Mutating a nanobody against a Hymenobacter DUF3168 domain-containing protein

The target was a DUF3168 domain-containing protein from Hymenobacter, with this sequence: MAPGELLYAALQANPQTAALLGGRIRPNQLEAGAALPAVVYQLVNQQPSARTRRACTLSDEARLQLTVYAAGYAQMSTVALAVRKALADTSFSFDSEGDQYDEAGQIGGRRQDYTIRIPSPL

The starting nanobody, numbered sequentially along its chain, was: QVQLQESGGGLVQAGGSLRLSCAGSGRTFSELIVAWFRQAPGKEREFVSSISSDGGDTVYRDSVKGRFTIARDNAANAVYLQMNSLKPEDTAVYYCAAVSYDSPNVYWGQGTQVTVSS

The predicted pose of the binder on its target:
């Protein structure tokens, strides 16, 4: 399962994030006029994380970024915390977060960075 | 604490309709987001629909869009799920849950069985 699909599944399995976000968990970009709050995610990098002595790749390491967009700063902060909590019990490792401005959408959001190890697709 | 009780489940033929109710206790129910989840035997619980505290924002799982309608009546402390054009794959125990932006707590009902026969 791809990292983005794993993220979507984790947020849908958690009652709080599922209720707050519903299906508003989208790849790559926030649609014009999208309902809030919403999460937009992207795969930043995926590469082999370990190799055997036989040059086989056992796992990949993926870096995934997600951004929480919301109607106001308090709602953004609450939803971002709920997302981080939902992912804490999963294979996603929280790396960092910070506030971001999405120039294309002219909207502020809170970006969270995660790392996940997954079985090699090869 | 908020307590939730679902009702309105039952047996219905495919193509039929049911209306589920989620009755809430306490004055804070009208301040909560309410969502419906369902769980079929041997499957993971899945999101169905949600409604904001003021009723202005609704969300639906893609497979139920156009068939299910969520609404709320804050004077009655209730949320409803109107389920039309029911299919056998809609068979599940339906749960309501209440969530706020201010608390990590999730309040659950006991569930109500919906069975759709072909």

Every structure here was modeled, and every binding outcome is a prediction rather than a measurement.

The first mutant combined A35N in CDR1 with S100M and Y101F in CDR3. Binder A35 had rested on target A19, S100 had grazed target Q16, and Y101 had packed against target L20, Q75 and T78, hydrogen bonding to Q75. The mutant was predicted to diminish binding. No reliable complex emerged, so no single mutation could be blamed.

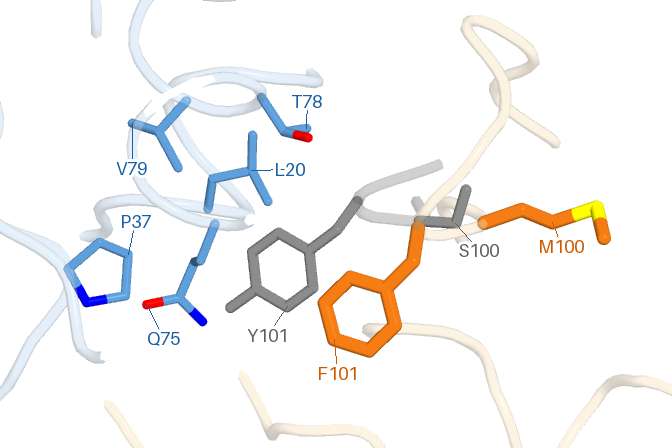
Y101F and S100M overlaid on the parent pose near target L20, Q75 and T78, with old side chains gray, new ones orange and target residues blue. Only one of the repeated predictions is pictured each time, with dashes for its possible hydrogen bonds; only those that persist from model to model count as bonds in the text.

I33W and A35S changed two CDR1 residues that touched target A19, with I33 also reaching target L20. Predicted binding diminished, and the pose was uncertain. Tryptophan's bulk or serine's polarity may have suited this small nonpolar patch poorly.

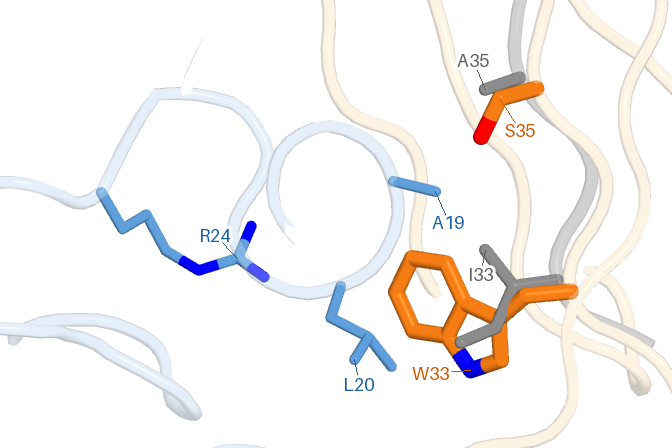
I33W and A35S near target A19, L20 and R24.

Y101R, P104A and V106I all lay in CDR3. Besides Y101's contacts, they involved P104, which brushed target Q16 and K85, and V106, which packed on target P15 and Q16. The trio was predicted to diminish binding. It gave no dependable pose, though placing a charge beside target L20 was one possible cost.

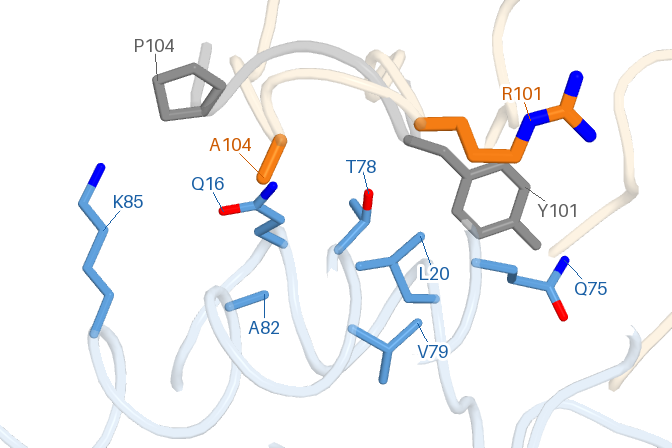
Y101R and P104A overlaid on the parent pose near target Q16, L20, Q75 and K85.

Y101P, S103G and P104V replaced the same tyrosine and two residues lying loosely beside target Q16. These too were predicted to diminish binding, with no convincing pose. Moving a proline and adding a flexible glycine could have reshaped CDR3.

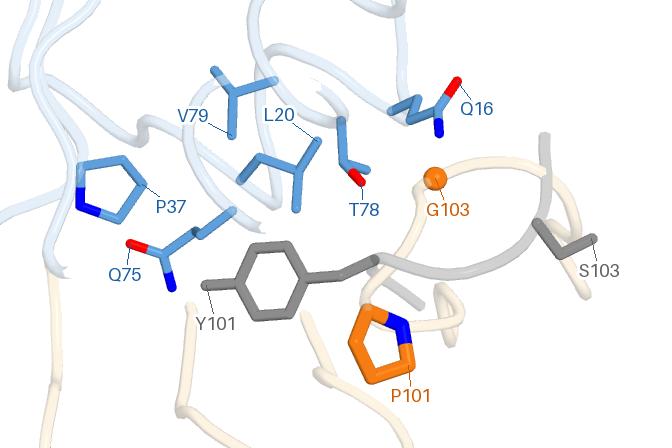
Y101P and S103G overlaid on the parent pose near target Q16, L20 and Q75.

Y101I alone exchanged the ring that touched target L20, Q75 and T78 for a branched aliphatic side chain. It was predicted to boost binding, and this mutant became the parent sequence. I101 packed only on target T78, while binder I33 and V99 lost their packing on target A19. These losses left the gain unexplained.

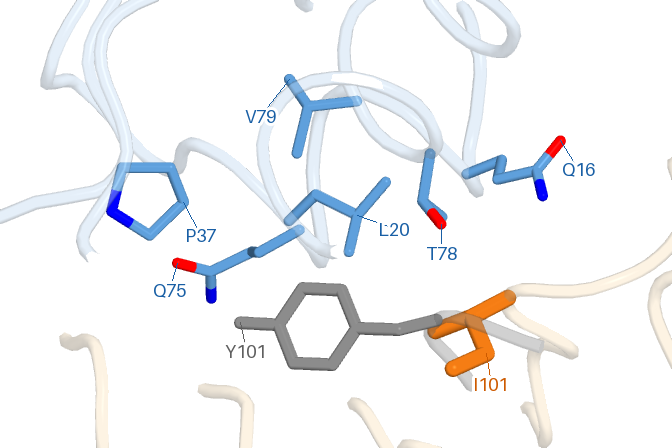
Y101I near target L20, Q75 and T78.

I101Y and P104W replaced the isoleucine on target T78 and the proline skimming target Q16 and K85. The pair was predicted to diminish binding. Y101 touched target L20 and T78, and W104 spread across target Q16, L81, A82 and K85. Binder W104 formed a backbone hydrogen bond to target Q16, but S103 lost its own. The added packing apparently did not make up for undoing Y101I or disturbing the loop.

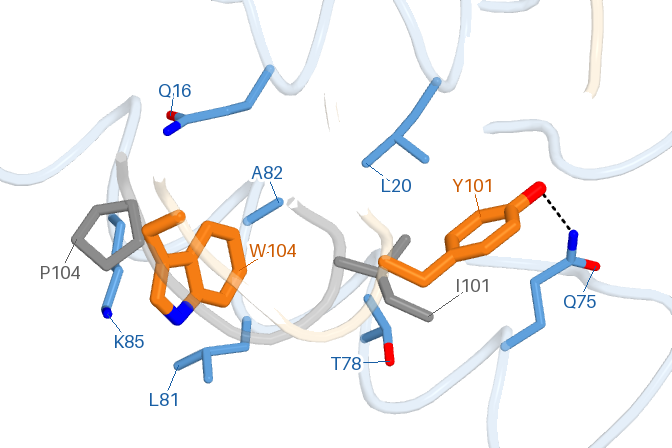
P104W and I101Y near target Q16, L20, T78 and K85.

The next mutant carried S50R, I101P and S103P. In CDR2, S50 had packed on target A19 and hydrogen bonded to its backbone, while I101 touched target T78 and S103 made the backbone hydrogen bond to target Q16. Predicted binding diminished sharply, and no pose could be trusted. Arginine may have been too long for the serine's niche, and prolines, lacking a backbone NH, may have distorted CDR3.

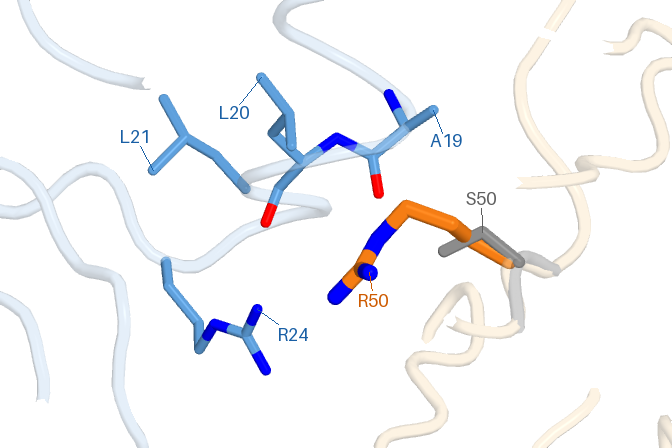
S50R overlaid on the parent pose near target A19, L20 and R24.

S103L by itself replaced the serine bonded to target Q16. It was predicted to leave binding about unchanged and was not kept. L103 only grazed target Q16. Binder V99 regained target A19 while framework F47 lost target G22, changes that perhaps offset each other.

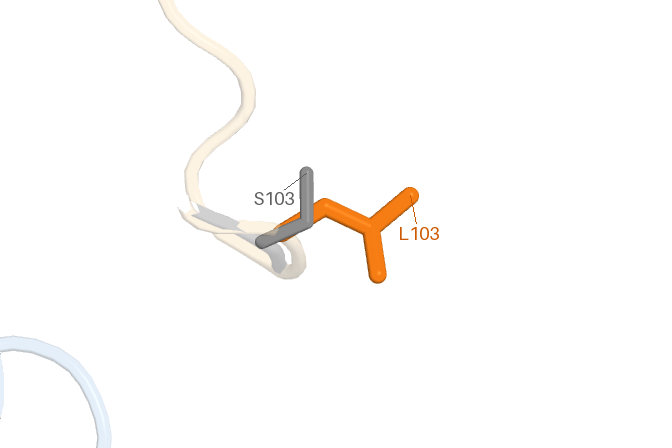
S103L, with the old binder overlaid on the new pose.

S50T and P104Y altered the serine against target A19 and the proline near target Q16 and K85. Together they were predicted to diminish binding greatly. Without a credible pose, crowding from threonine's extra methyl group could not be distinguished from the loss of proline's rigidity.

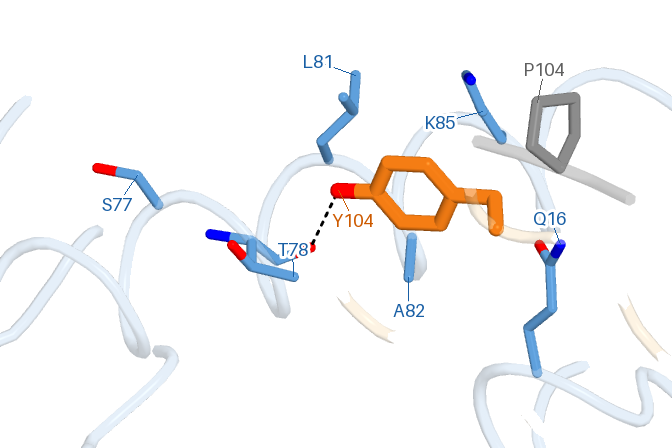
P104Y near target Q16, L81, A82 and K85.

D102Y changed a CDR3 aspartate that had no stable contact with the target. The mutation was predicted to diminish binding. The tyrosine found no lasting partner either, so the contacts offered no explanation.

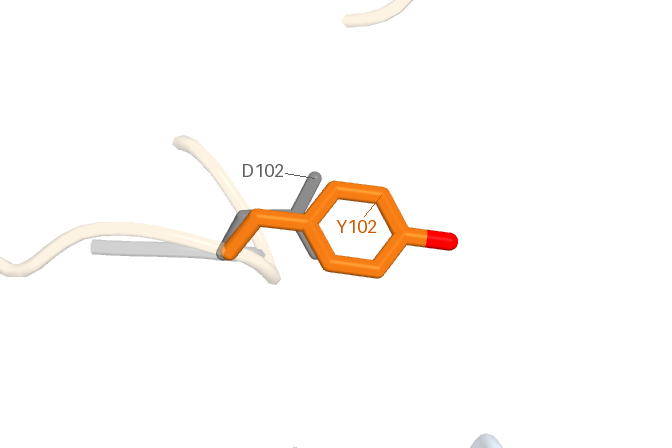
D102Y, with no target residue close enough to draw.

I33V, V59F and I101Y spanned all three CDRs. Binder I33 had packed on target L20, V59 had lightly touched target L21, G22 and R24, and I101 had rested on target T78. The combination was predicted to boost binding and became the parent sequence. The pose shifted, putting V33 on target A19, F59 on target G22 and G23, and Y101 against target L20, P37 and Q75. Binder A35 gained target A19 and V99 gained target A19 and L20, while F47 left target G22 and V106 left target P15. Glycines expose backbone that a flat ring can cover, which may have favored F59, but no mutation was isolated.

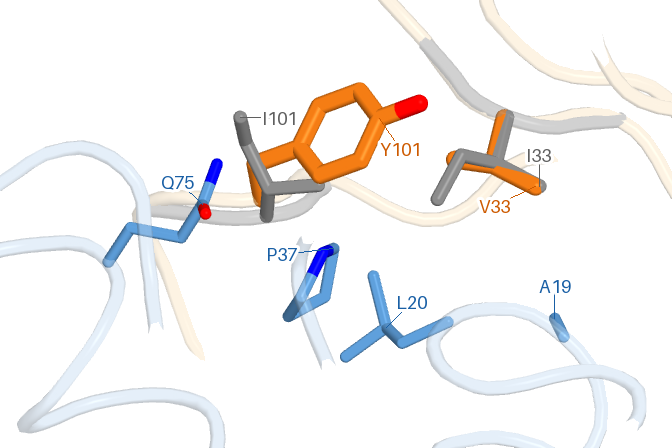
I101Y and I33V near target A19, L20, P37 and Q75, with the old binder overlaid on the new pose.

Y101F removed just the hydroxyl from the ring now lying against target L20, P37 and Q75. Binding was predicted to diminish. Yet F101 kept those partners and added target V79 and a backbone hydrogen bond to target T78. The hydroxyl seemed to matter, although the contacts did not show why.

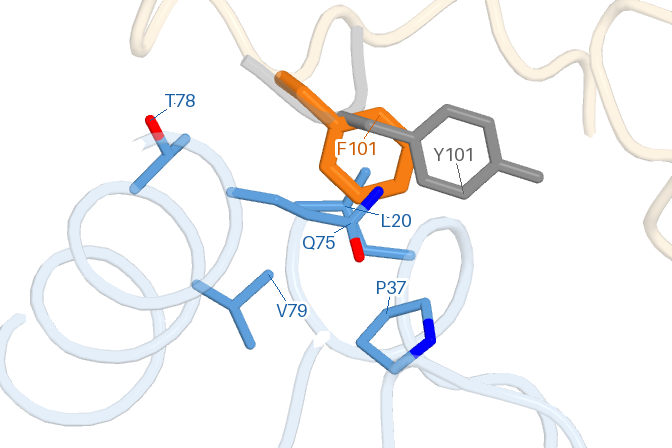
Y101F near target L20, P37, Q75, T78 and V79.

V99R replaced a CDR3 valine nestled among target Q16, A19 and L20. It was predicted to diminish binding severely, and the complex could no longer be modeled reliably. A long, charged side chain probably could not fit this compact, largely nonpolar site.

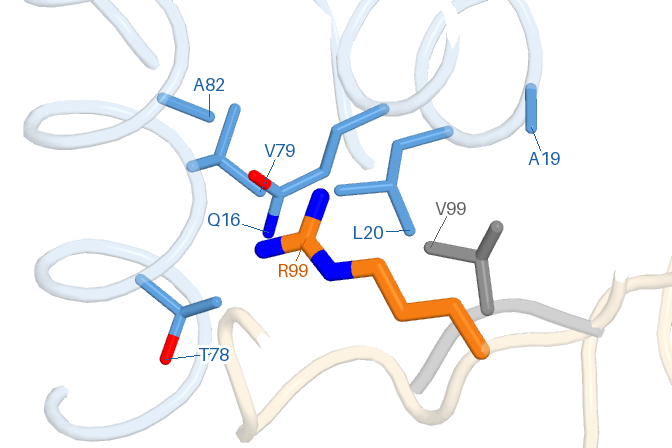
V99R overlaid on the parent pose near target Q16, A19 and L20.

E31R reversed the charge of a CDR1 residue with no persistent target contact. Predicted binding stayed about level, and the parent sequence was retained. R31 also stayed clear of the target, which likely made its charge unimportant.

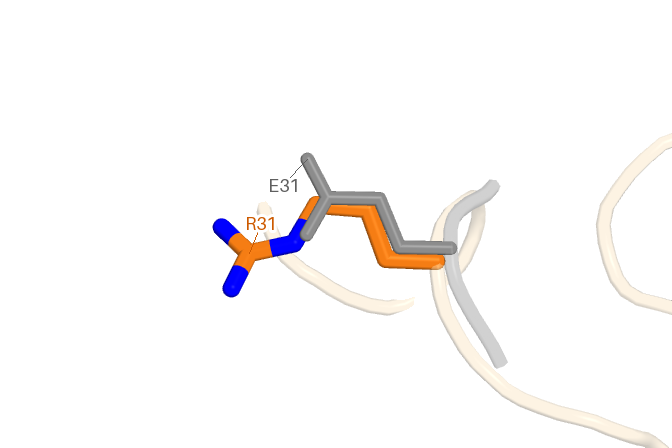
E31R, with no target residue close enough to draw.

D102Y and S103L were then tried together. In the current pose, binder D102 made a backbone hydrogen bond to target T78, and S103 brushed target Q16 and T78. The pair was predicted to boost binding and was carried forward. Y102 kept the hydrogen bond and added packing on target A74 and Q75, while L103 remained peripheral. Neither mutation had helped alone in the earlier parent sequence. The shifted pose may have brought position 102 within reach of the helix, though the two effects were not separated here.

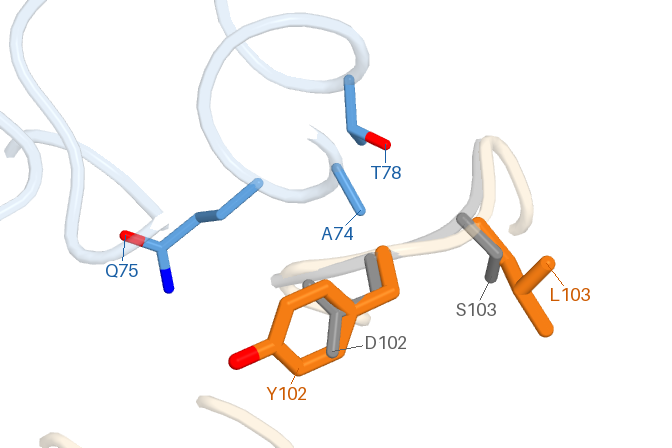
D102Y and S103L near target A74, Q75 and T78.

V33I, F59V and L103T replaced the valine on target A19, the ring over target G22 and G23, and the leucine skirting target Q16 and T78. They were predicted to diminish binding substantially. I33 returned to target L20, V59 scarcely reached the glycine loop, and Y101 lost target P37. Binder T103 and Y101 gained backbone hydrogen bonds to target Q16 and T78, respectively, and F37 gained target A18. These apparently could not replace the lost aromatic packing.

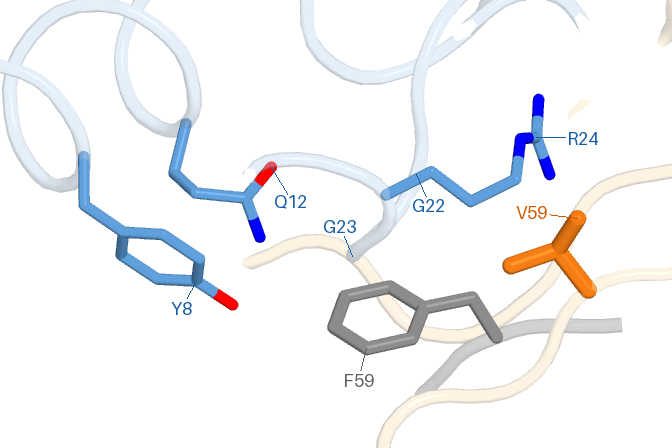
F59V near target G22, G23 and R24.

Y101P was tested alone on the tyrosine that packed against target L20, P37 and Q75. The prediction was for greatly diminished binding. P101 made only glancing contact with target L20, Q75 and T78, probably being too short to fill the site, and it may also have constrained the loop.

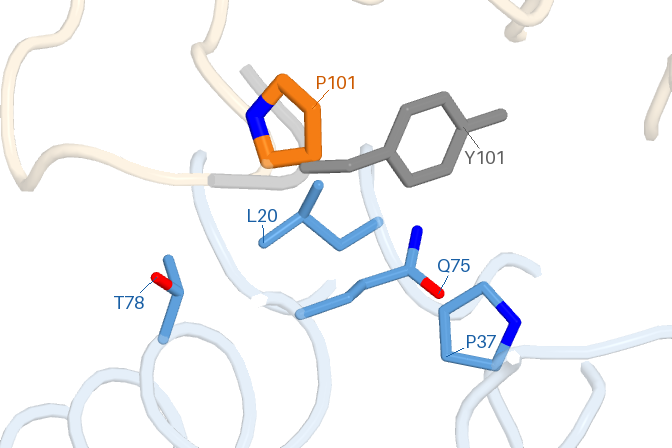
Y101P near target L20, P37, Q75 and T78.

Y101H put a smaller, more polar ring at that same site. It was predicted to diminish binding markedly. H101 retained all three packing partners and added a hydrogen bond to target Q75 and a backbone one to target T78. The contacts alone did not explain the drop, though burying histidine beside nonpolar target L20 and P37 may have cost more than the bonds returned.

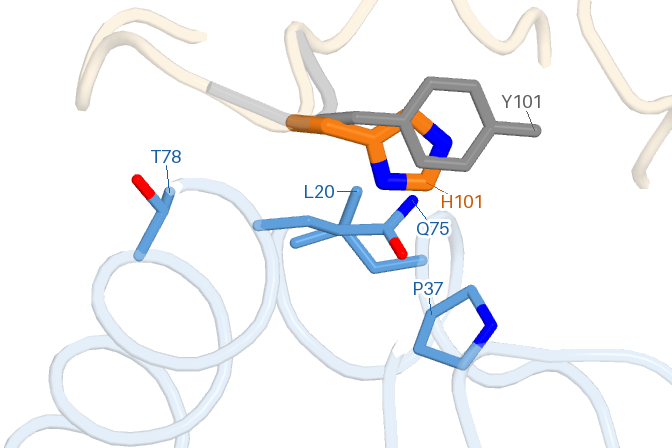
Y101H near target L20, P37, Q75 and T78.

The best design carried I33V, V59F, D102Y and S103L, with Y101 restored. It was predicted to bind far better than the starting nanobody, with moderate confidence in the modeled interface. Its sequence was: QVQLQESGGGLVQAGGSLRLSCAGSGRTFSELVVAWFRQAPGKEREFVSSISSDGGDTFYRDSVKGRFTIARDNAANAVYLQMNSLKPEDTAVYYCAAVSYYLPNVYWGQGTQVTVSS

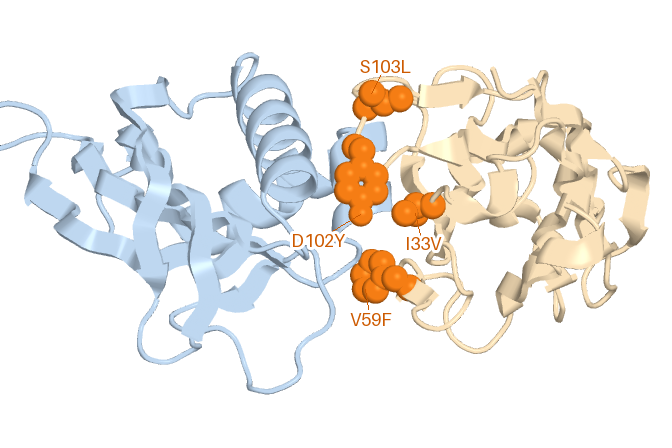
The final complex, with the target pale blue, the binder pale orange and side chains that differ from the start as orange spheres.

For this target, the predictions favored compact nonpolar side chains at binder positions 33, 35 and 99 around target A19, with V99 also covering target Q16 and L20. Binder F37, F47, V106 and W108 supported them along target P15, Q16 and A18. Aromatic rings were favored farther out, with F59 over target G22 and G23 and Y102 on target A74 and Q75, although both arrived alongside other mutations. At binder position 101, isoleucine beat tyrosine in the starting design, but in the shifted pose tyrosine beat phenylalanine, histidine and proline against target L20, P37 and Q75.

The predictions argued against arginine at binder position 99 and, less directly, against enlarging I33 or S50 or replacing P104, which were only tried in combinations. Extra hydrogen bonds did not assure better predicted binding, and a mutation rejected in one pose could still belong to a better design in another.